# Nanobody changes at the surface of a Panacea domain protein

A helix-borne methionine, with glutamates close by, marked the site examined on the antitoxin SocA-like Panacea domain-containing protein from Lactobacillales. The binder was a nanobody. All structures and binding outcomes were predicted by computer, and none was measured.

Target sequence: MLFGSTTGWAVFLVKEIPGIVTLSAGKHKSYTVNKRRLCTMATKVYAAMTIANWFLVRHAAEMRADDGIDPMTQMKLHKLLYYAQGVHLAVTDAPLFSDDLLAWQHGPVVRSLYDRYKGQRTLDTPITAQEAADYDQVESDQNAAEILEAVYDRYGEYSAAQLREMTHAEAPWAETPHNEVISQDLIERFFKQNIVIQ

Starting nanobody: QVQLQESGGGLVQPGGSLRLSCAASGFTSNLGALSWVRQAPGEGREWVSAIVVSVDLTYYADSVKGRFTIARDNVKNTLYLLMDSLKSDDTAVYYCARGEDSDDDPEPSRIWGQGTQVTVSS

Predicted complex (target, then binder):
Amino acid sequence: MLFGSTTGWAVFLVKEIPGIVTLSAGKHKSYTVNKRRLCTMATKVYAAMTIANWFLVRHAAEMRADDGIDPMTQMKLHKLLYYAQGVHLAVTDAPLFSDDLLAWQHGPVVRSLYDRYKGQRTLDTPITAQEAADYDQVESDQNAAEILEAVYDRYGEYSAAQLREMTHAEAPWAETPHNEVISQDLIERFFKQNIVIQ
Amino acid sequence: QVQLQESGGGLVQPGGSLRLSCAASGFTSNLGALSWVRQAPGEGREWVSAIVVSVDLTYYADSVKGRFTIARDNVKNTLYLLMDSLKSDDTAVYYCARGEDSDDDPEPSRIWGQGTQVTVSS
């Protein structure tokens, strides 16, 4: 009984402190997410656009700090969403956002994001009030914010073309027929096996 | 148009080794991301291993970690799969695969080779 649902909140808090989780960085460096601070019971599931807006605001700050950094592209934004979902699934066993990831020719894509930015390759417009509000909402969720910062640090340095090549090599895209939904179970399994080190 | 040709399959005993090759031709740029996929009789395709040369990343399915090694010869544009400690469960047709590089809209195709048979039996 004590290991059942009657202590669900308390049980999640105890399991919430398992130690440090590391993102694989190939041969160059590893990125670490402190799993001990994560609250798996209370994770919010966002719309993918809300998470996309976090990345847009975060990247705009990077561009203000370094004029050598290119504007965000739609293709890169889709890939960052994929990695954010995968890390979140692998660390928390729950999705970060509710939208499906589809297996398109150039890698995983979120339909609603594609429709929003259709015809735009570079996302170089000034940050809107809504985008800033979405950023603040996500930043108030320490679990999501830590995962997103780690994903941005790990994958934000790659070009869109490099991220496309990486996703083409990964089981989630490779095993999913064109234009079908990439299952969350497949994403979670691959990320636990190859990306998130516990 | 990219063409992929696998070779190096054969019959081996459990615990044996094989080296598969995937020769790529007809491409306009580097090999990019290449993967090995296998299909056992009566089963679906199973992703095995992949390499992303541009970022120096390799990936393995848990079923083959520590036994298989993916490698590449940049000069010959050839992908290898070094298979050690083979088990009966590794019996399958092995394919190399690449996502097709095309323009704007999503395309349904991935580029596959013809496959090479690996049989692990005593």
């Amino acid at each position: 009984m004590l290991f059942g649902s009657t202590t669900g909140w308390a049980v999640f808090l105890v399991k919430e402190i398992p130690g440090i989780v590391t993102l694989s960085a190939g041969k160059h460096k590893s990125y670490t997410v402190n799993k001990r601070r994560l609250c798996t019971m209370a994770t919010k599931v966002y719309a993918a656009m809300t998470i996309a807006n976090w990345f847009l605001v975060r990247h705009a700050a990077e561009m203000r700090a370094d004029d050598g950094i290119d504007p965000m592209t739609q293709m890169k934004l889709h890939k960052l969403l994929y990695y954010a979902q995968g890390v979140h699934l692998a660390v928390t066993d729950a999705p970060l956002f509710s939208d499906d990831l589809l297996a398109w020719q150039h890698g995983p894509v979120v339909r609603s994001l594609y429709d929003r930015y259709k015809g735009q390759r570079t996302l170089d417009t000034p940050i809107t009030a809504q985008e800033a509000a979405d950023y603040d909402q996500v930043e108030s969720d320490q679990n999501a914010a830590e995962i997103l910062e780690a994903v941005y640090d790990r994958y934000g340095e790659y070009s869109a073309a490099q991220l496309r090549e990486m996703t083409h090599a990964e089981a989630p895209w490779a095993e999913t027929p064109h234009n079908e939904v990439i299952s969350q179970d497949l994403i979670e399994r691959f990320f636990k096996q190859n990306i998130v080190i516990q | 148009q990219v063409q992929l040709q696998e070779s190096g399959g054969g019959l081996v005993q459990p615990g044996g080794s094989l080296r598969l090759s995937c020769a790529a031709s007809g491409f306009t740029s580097n090999l990019g991301a290449l993967s090995w996929v296998r299909q056992a009789p009566g089963e679906g395709r199973e992703w095995v291993s992949a390499i992303v040369v541009s970022v120096d990343l390799t990936y393995y399915a848990d079923s083959v970690k520590g036994r298989f090694t993916i490698a590449r010869d940049n000069v010959k544009n050839t992908l290898y799969l070094l298979m050690d400690s083979l088990k009966s469960d590794d019996t399958a047709v092995y394919y190399c695969a690449r996502g097709e590089d095309s323009d704007d809209d999503p395309e349904p195709s991935r580029i596959w080779g013809q496959g090479t048979q690996v049989t692990v039996s005593s």

Numbering ran sequentially along each chain, without an antibody scheme. Each candidate was made from the baseline, the best design up to that point, and compared with it.

## Aspartate 105 to valine and proline 106 to valine

Asp105 and Pro106, in the binder's CDR3 loop, only grazed target Gln105. With valine at both positions, the modelled interaction got weaker. Val105 and Val106 made backbone hydrogen bonds to target Gln105 and His178, respectively, which perhaps did not make up for lost loop rigidity or polarity.

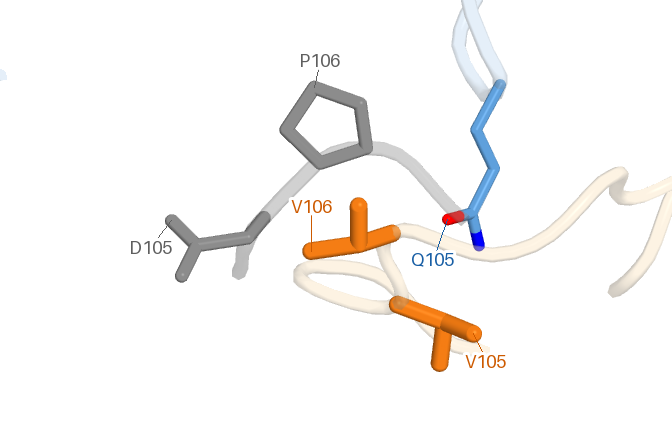
Aspartate 105 and proline 106 to valine near target Gln105, with old side chains gray, new ones orange and the target blue. In every panel, a dashed line is a polar contact in that particular model; the text goes by what most predictions agree on, which may be fewer bonds.

## Leucine 57 to serine

Leu57 in CDR2 rested against target Met166. Serine brought a large predicted loss, and the binder could no longer be placed reliably. A small polar side chain probably could not replace leucine's nonpolar cover of the methionine.

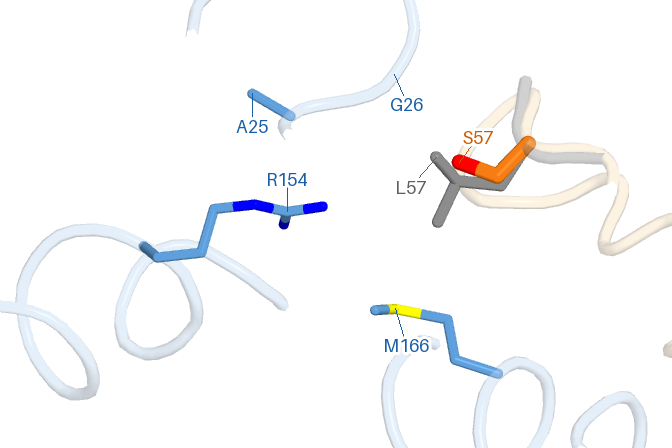
Leucine 57 to serine, overlaid on the earlier pose beside target Arg154 and Met166.

## Aspartate 105 to glutamate

This change lengthened the CDR3 acid that brushed target Gln105. Predicted binding was essentially unchanged, and the baseline stayed. Glu105 kept the same charge and the same marginal contact.

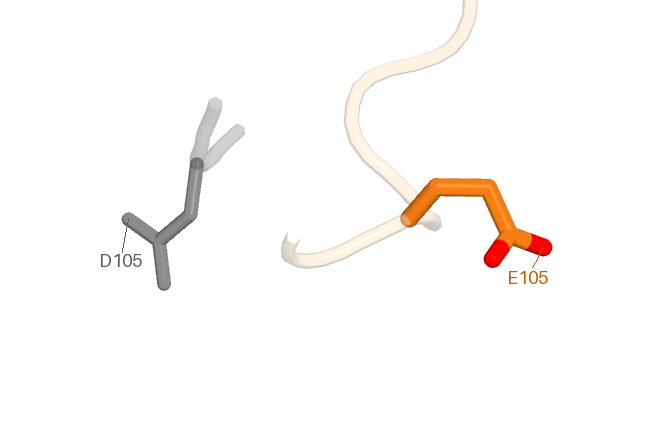
Aspartate 105 to glutamate, with no target residue close enough to be drawn.

## Alanine 33 to isoleucine and leucine 57 to aspartate

Ala33 in CDR1 lay against target Glu165 and Ala169, and Leu57 against target Met166. Together the changes were expected to reduce affinity sharply, and no dependable pose emerged. Crowding at position 33, a charge beside the methionine, or both may have been responsible.

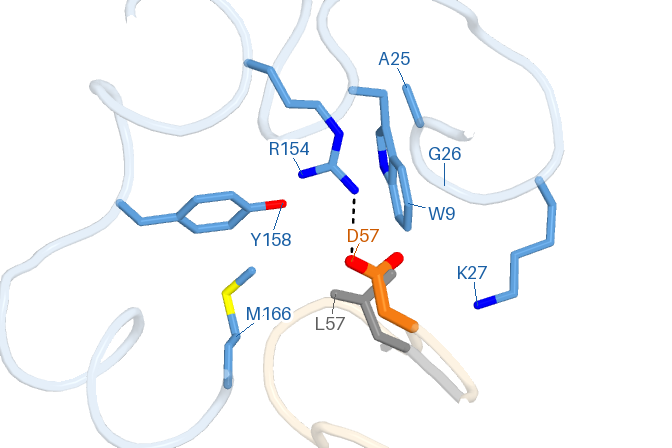
Leucine 57 to aspartate among target residues including Lys27, Arg154, Tyr158 and Met166.

## Arginine 110 to tyrosine

Arg110 in CDR3 hydrogen-bonded to the backbone of target Trp173 and Thr176 and leaned on Trp173. Tyrosine was expected to hurt. Its ring met target Trp173 and Ala174, and binder Glu107 reached target His178, but both hydrogen bonds disappeared. Arginine's several donors likely suited these backbone carbonyls better.

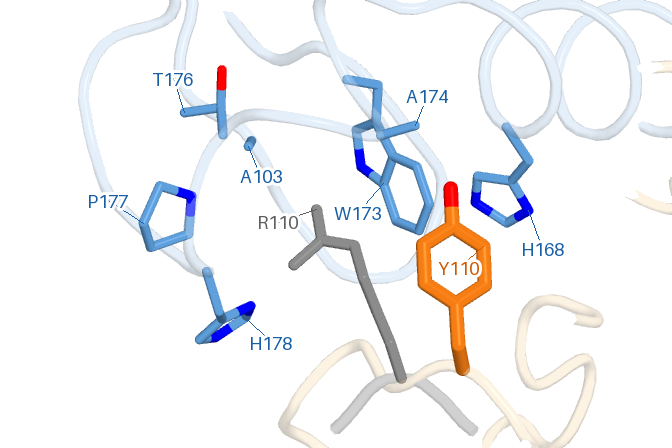
Arginine 110 to tyrosine beside target Trp173, Ala174, Thr176 and His178.

## Glycine 32 to aspartate and aspartate 105 to glutamate

Gly32 in CDR1 scarcely reached target Glu165, and Asp105 skimmed target Gln105. The pair of changes gave a predicted gain and became the baseline.

Asp32 sat near the like charge of target Glu165, yet binder Arg98 gained a salt bridge to that glutamate. Binder Val52 and Ser54 lost their contacts with it, and binder Ala33 left target Ala169. Glu105 remained marginal and had been neutral alone, which pointed to Asp32, possibly acting through local rearrangement.

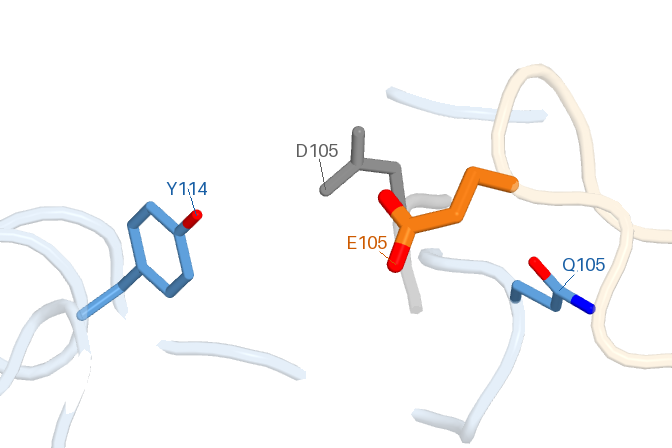
Aspartate 105 to glutamate near target Gln105 and Tyr114.

## Tyrosine 59 to leucine and arginine 110 to phenylalanine

Tyr59 in CDR2 nestled among target Glu170, Phe190, Asn194 and Ile195, while Arg110 held the target backbone at Trp173 and Thr176. The modelled interaction became far weaker, leaving no trustworthy pose. Losing the tyrosine ring and losing the arginine's donors were both plausible causes.

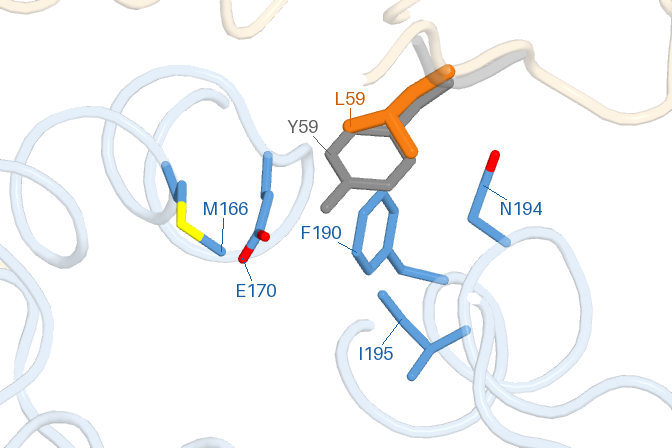
Tyrosine 59 to leucine, overlaid on the earlier pose beside target Glu170, Phe190, Asn194 and Ile195.

## Proline 108 to lysine

In this baseline, Pro108 of CDR3 made only glancing contact with target Gln105. Lysine was expected to enhance affinity and was carried forward. It had no persistent target partner, so contacts did not explain the result. It may have freed the backbone or offset the loop's many acidic residues.

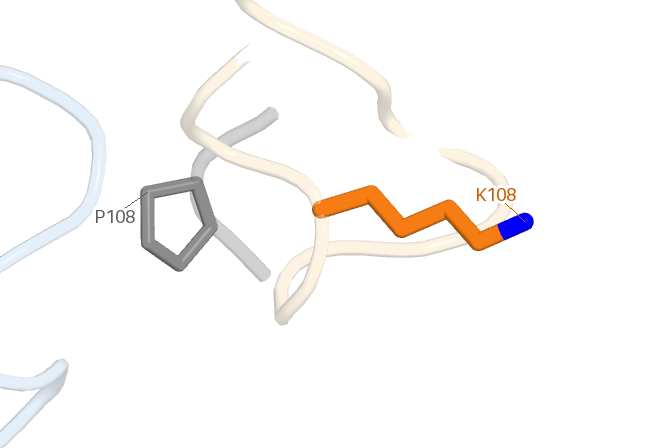
Proline 108 to lysine, with no target residue near enough to appear.

## Serine 54 to proline and serine 109 to phenylalanine

Ser54 in CDR2 lightly touched target Gln162, and Ser109 in CDR3 sat against target Gln105. A large predicted loss followed the two replacements, and the binder's placement became uncertain. Proline may have distorted CDR2, or phenylalanine may have been too bulky.

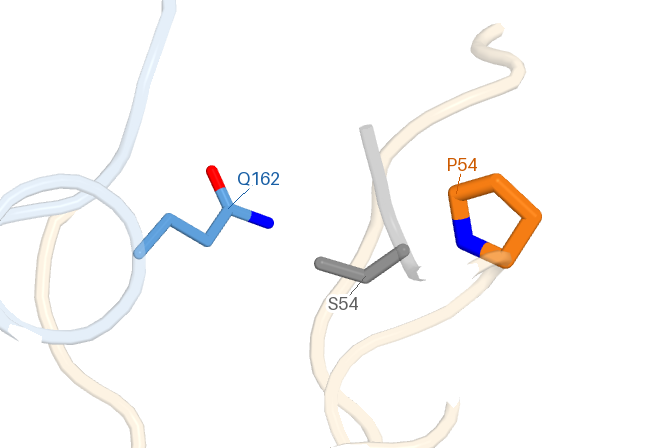
Serine 54 to proline near target Gln162.

## Serine 54 to glycine

Here the binder's serine beside target Gln162 was changed alone. Glycine was expected to hurt badly and yielded no reliable pose. So faint a contact could hardly explain this, suggesting that serine helped maintain the shape of CDR2.

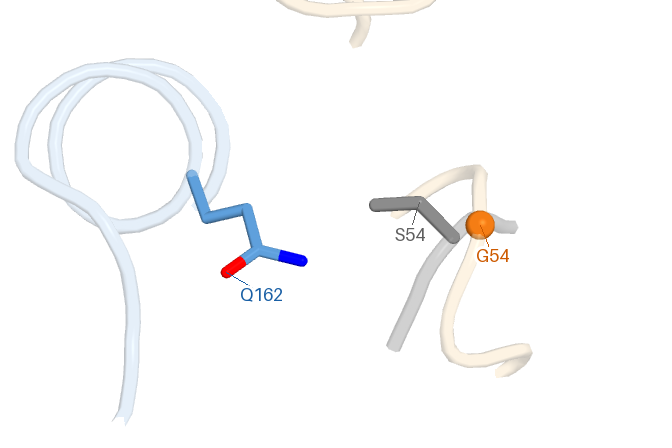
Serine 54 to glycine, overlaid on the earlier pose near target Gln162.

## Aspartate 32 to lysine and aspartate 56 to tyrosine

Binder Asp32 lay against target Glu165, and Asp56 in CDR2 against target Lys27. Replacing both acids weakened the modelled interaction. Lys32 hardly reached Glu165, and Tyr56 moved onto target Trp9.

Binder Val52 and Ser54 regained their Glu165 contacts, but two salt bridges vanished: binder Arg98 to target Glu165, and binder Asp101 to target Arg164. That rearrangement may have outweighed the relief of charge repulsion, although neither change was isolated.

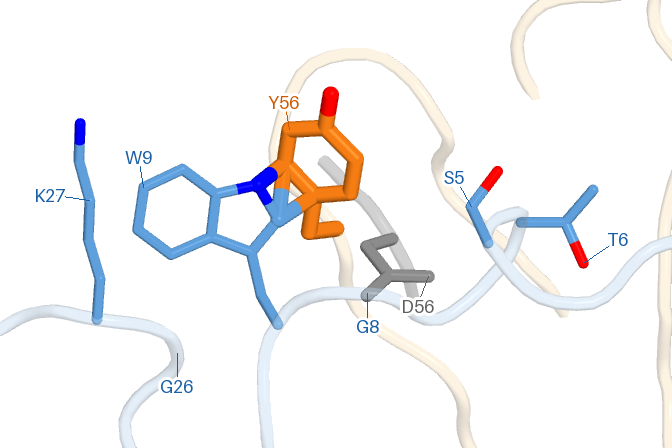
Aspartate 56 to tyrosine near target Trp9, Gly26 and Lys27.

## Aspartate 101 to asparagine and serine 102 to asparagine

In CDR3, Asp101 touched and hydrogen-bonded to target His106 and formed a salt bridge with target Arg164. Ser102 made a backbone hydrogen bond to target Gln105. The two asparagines were expected to help, and both entered the baseline.

The salt bridge was lost, but the other contacts persisted and binder Asp103 gained a hydrogen bond to target Gln105. A better polar fit along the loop was a possible reason, with neither change creditable alone.

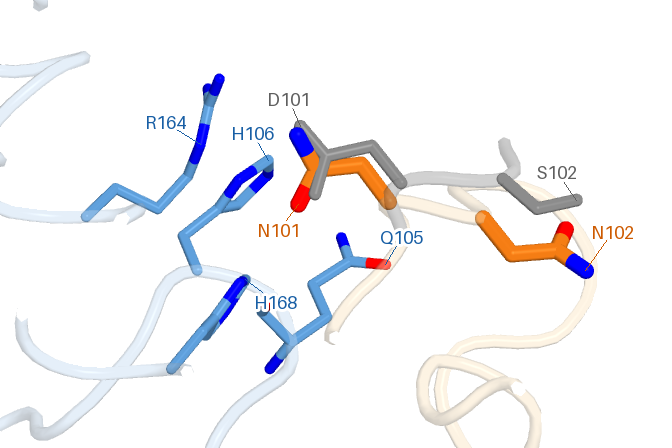
Aspartate 101 and serine 102 to asparagine beside target Gln105, His106, Arg164 and His168.

## Aspartate 56 to glycine and asparagine 101 to aspartate

Binder Asp56 contacted target Lys27, while Asn101 engaged target His106. With both changed, the modelled interaction held about level, and the candidate was not adopted. Gly56 grazed target Thr6 and Thr7, Asp101 restored the bridge to target Arg164, and binder Asp62 lost a hydrogen bond to target Gln193. These effects may have been small or may have cancelled.

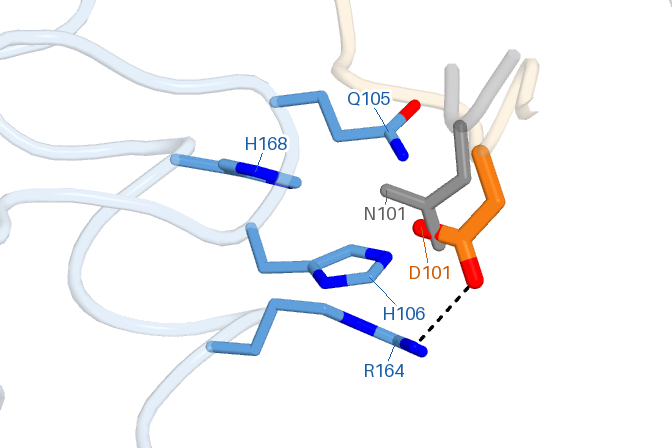
Asparagine 101 to aspartate beside target Gln105, His106, Arg164 and His168.

## Leucine 57 to aspartate and asparagine 101 to threonine

Leu57 by now only brushed target Gly26, Arg154 and Met166, and Asn101 bonded to target His106. This candidate showed a predicted loss. In a different pose, Asp57 formed a salt bridge with target Lys27 and a hydrogen bond with target Gln162, while Thr101 made a backbone hydrogen bond to target Arg121. The new polar contacts apparently did not compensate for leaving the earlier arrangement.

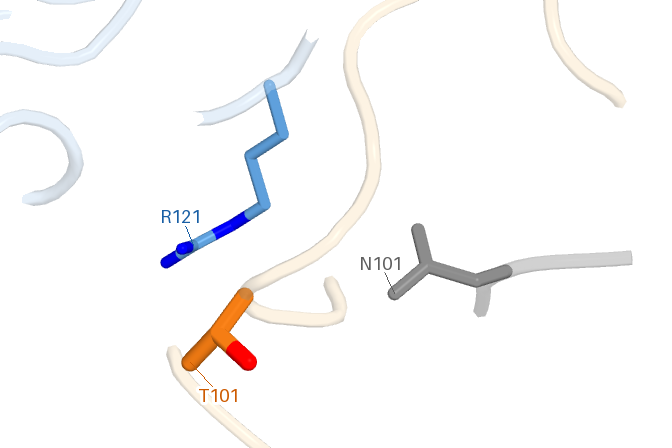
Asparagine 101 to threonine near target Arg121, with the old binder overlaid on the new pose.

## Aspartate 56 to glutamate

The CDR2 acid resting on target Lys27 was extended by one carbon. Expected affinity stayed about the same, so aspartate was retained. Glu56 preserved the charge and the contact, probably explaining the tolerance, though binder Asn102 lost its backbone bond to target Gln105.

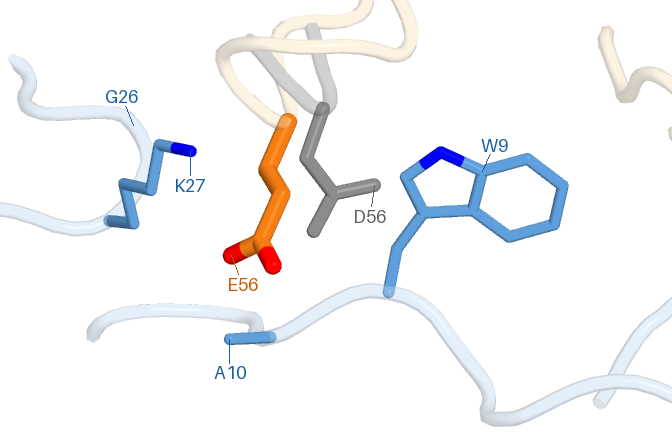
Aspartate 56 to glutamate near target Trp9, Ala10, Gly26 and Lys27.

## Asparagine 101 to aspartate and proline 106 to glutamate

Asn101 bonded to target His106, while Pro106 lay on target Gln105 and made a backbone hydrogen bond to target His178. Changing both made the modelled interaction much weaker.

The pose shifted, leaving Asp101 just within reach of target Arg164 and Glu106 without a stable partner. Binder Val55 gained contact with target Gln162, but binder Asp62 and Asn102 lost their hydrogen bonds. Since Asp101 had been tolerated earlier, removing the rigid proline was the likelier cause.

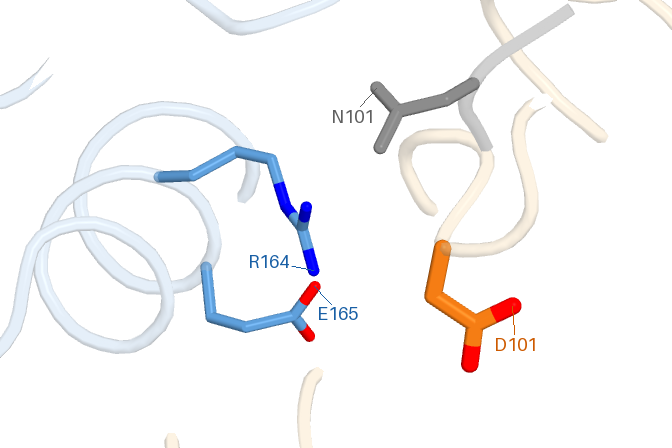
Asparagine 101 to aspartate near target Arg164 and Glu165, with the old binder overlaid on the new pose.

## Glutamate 107 to tyrosine

Glu107 in CDR3 leaned against target His178. Tyrosine was expected to reduce affinity. It found no lasting contact, binder Asn101 lost target His106, and binder Trp47 lost target Glu170. New contacts from binder Asp32, Tyr59 and Glu100 apparently fell short, suggesting that the ring disturbed the wider fit.

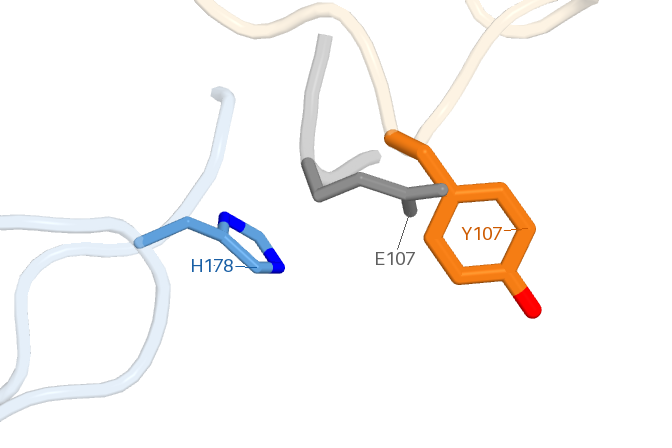
Glutamate 107 to tyrosine near target His178.

## The resulting design

The best design carried glycine 32 to aspartate, aspartate 101 to asparagine, serine 102 to asparagine, aspartate 105 to glutamate and proline 108 to lysine. Its modelled interaction was far stronger than that of the starting nanobody, and its interface was predicted with confidence.

Final sequence: QVQLQESGGGLVQPGGSLRLSCAASGFTSNLDALSWVRQAPGEGREWVSAIVVSVDLTYYADSVKGRFTIARDNVKNTLYLLMDSLKSDDTAVYYCARGENNDDEPEKSRIWGQGTQVTVSS

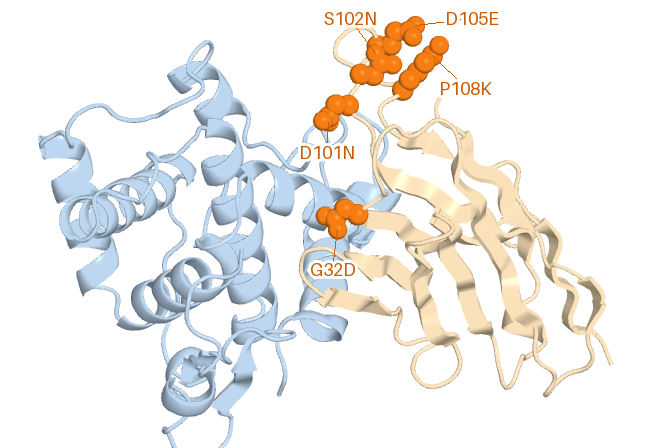
The final complex, with the target pale blue, the binder pale orange and side chains differing from the start as orange spheres.

## What the predictions favored

The predictions favored a binder with aromatic and nonpolar side chains over the target's helical face. Framework Trp47, never varied, and Tyr59 both met target Glu170 and Phe190, while binder Val52 and Val55 covered target Met166, with Leu57 nearby. Small alanines at binder positions 33 and 50 lay against target Glu165 and Ala169.

Polar contacts surrounded this patch. Binder Arg110 donated hydrogen bonds to the target backbone, Arg98 paired with target Glu165, and Asp62 and Lys65 held target Gln193. The favored CDR3 presented Asn101, Asn102 and Asp103 to target Gln105 and His106, and kept Pro106 and Glu107 against target His178. Binder Asp32 and Lys108 were preferred despite lacking obviously attractive contacts, and either acid served at positions 56 and 105.

The predictions argued against serine at binder position 57, glycine at 54, and tyrosine at 107 or 110. Aspartate at 57 and replacements of Ala33, Tyr59, Pro106 or Ser109 also accompanied predicted losses, though only in paired changes. An added salt bridge or hydrogen bond did not by itself ensure a predicted gain, and preserving the surrounding fit appeared to matter more.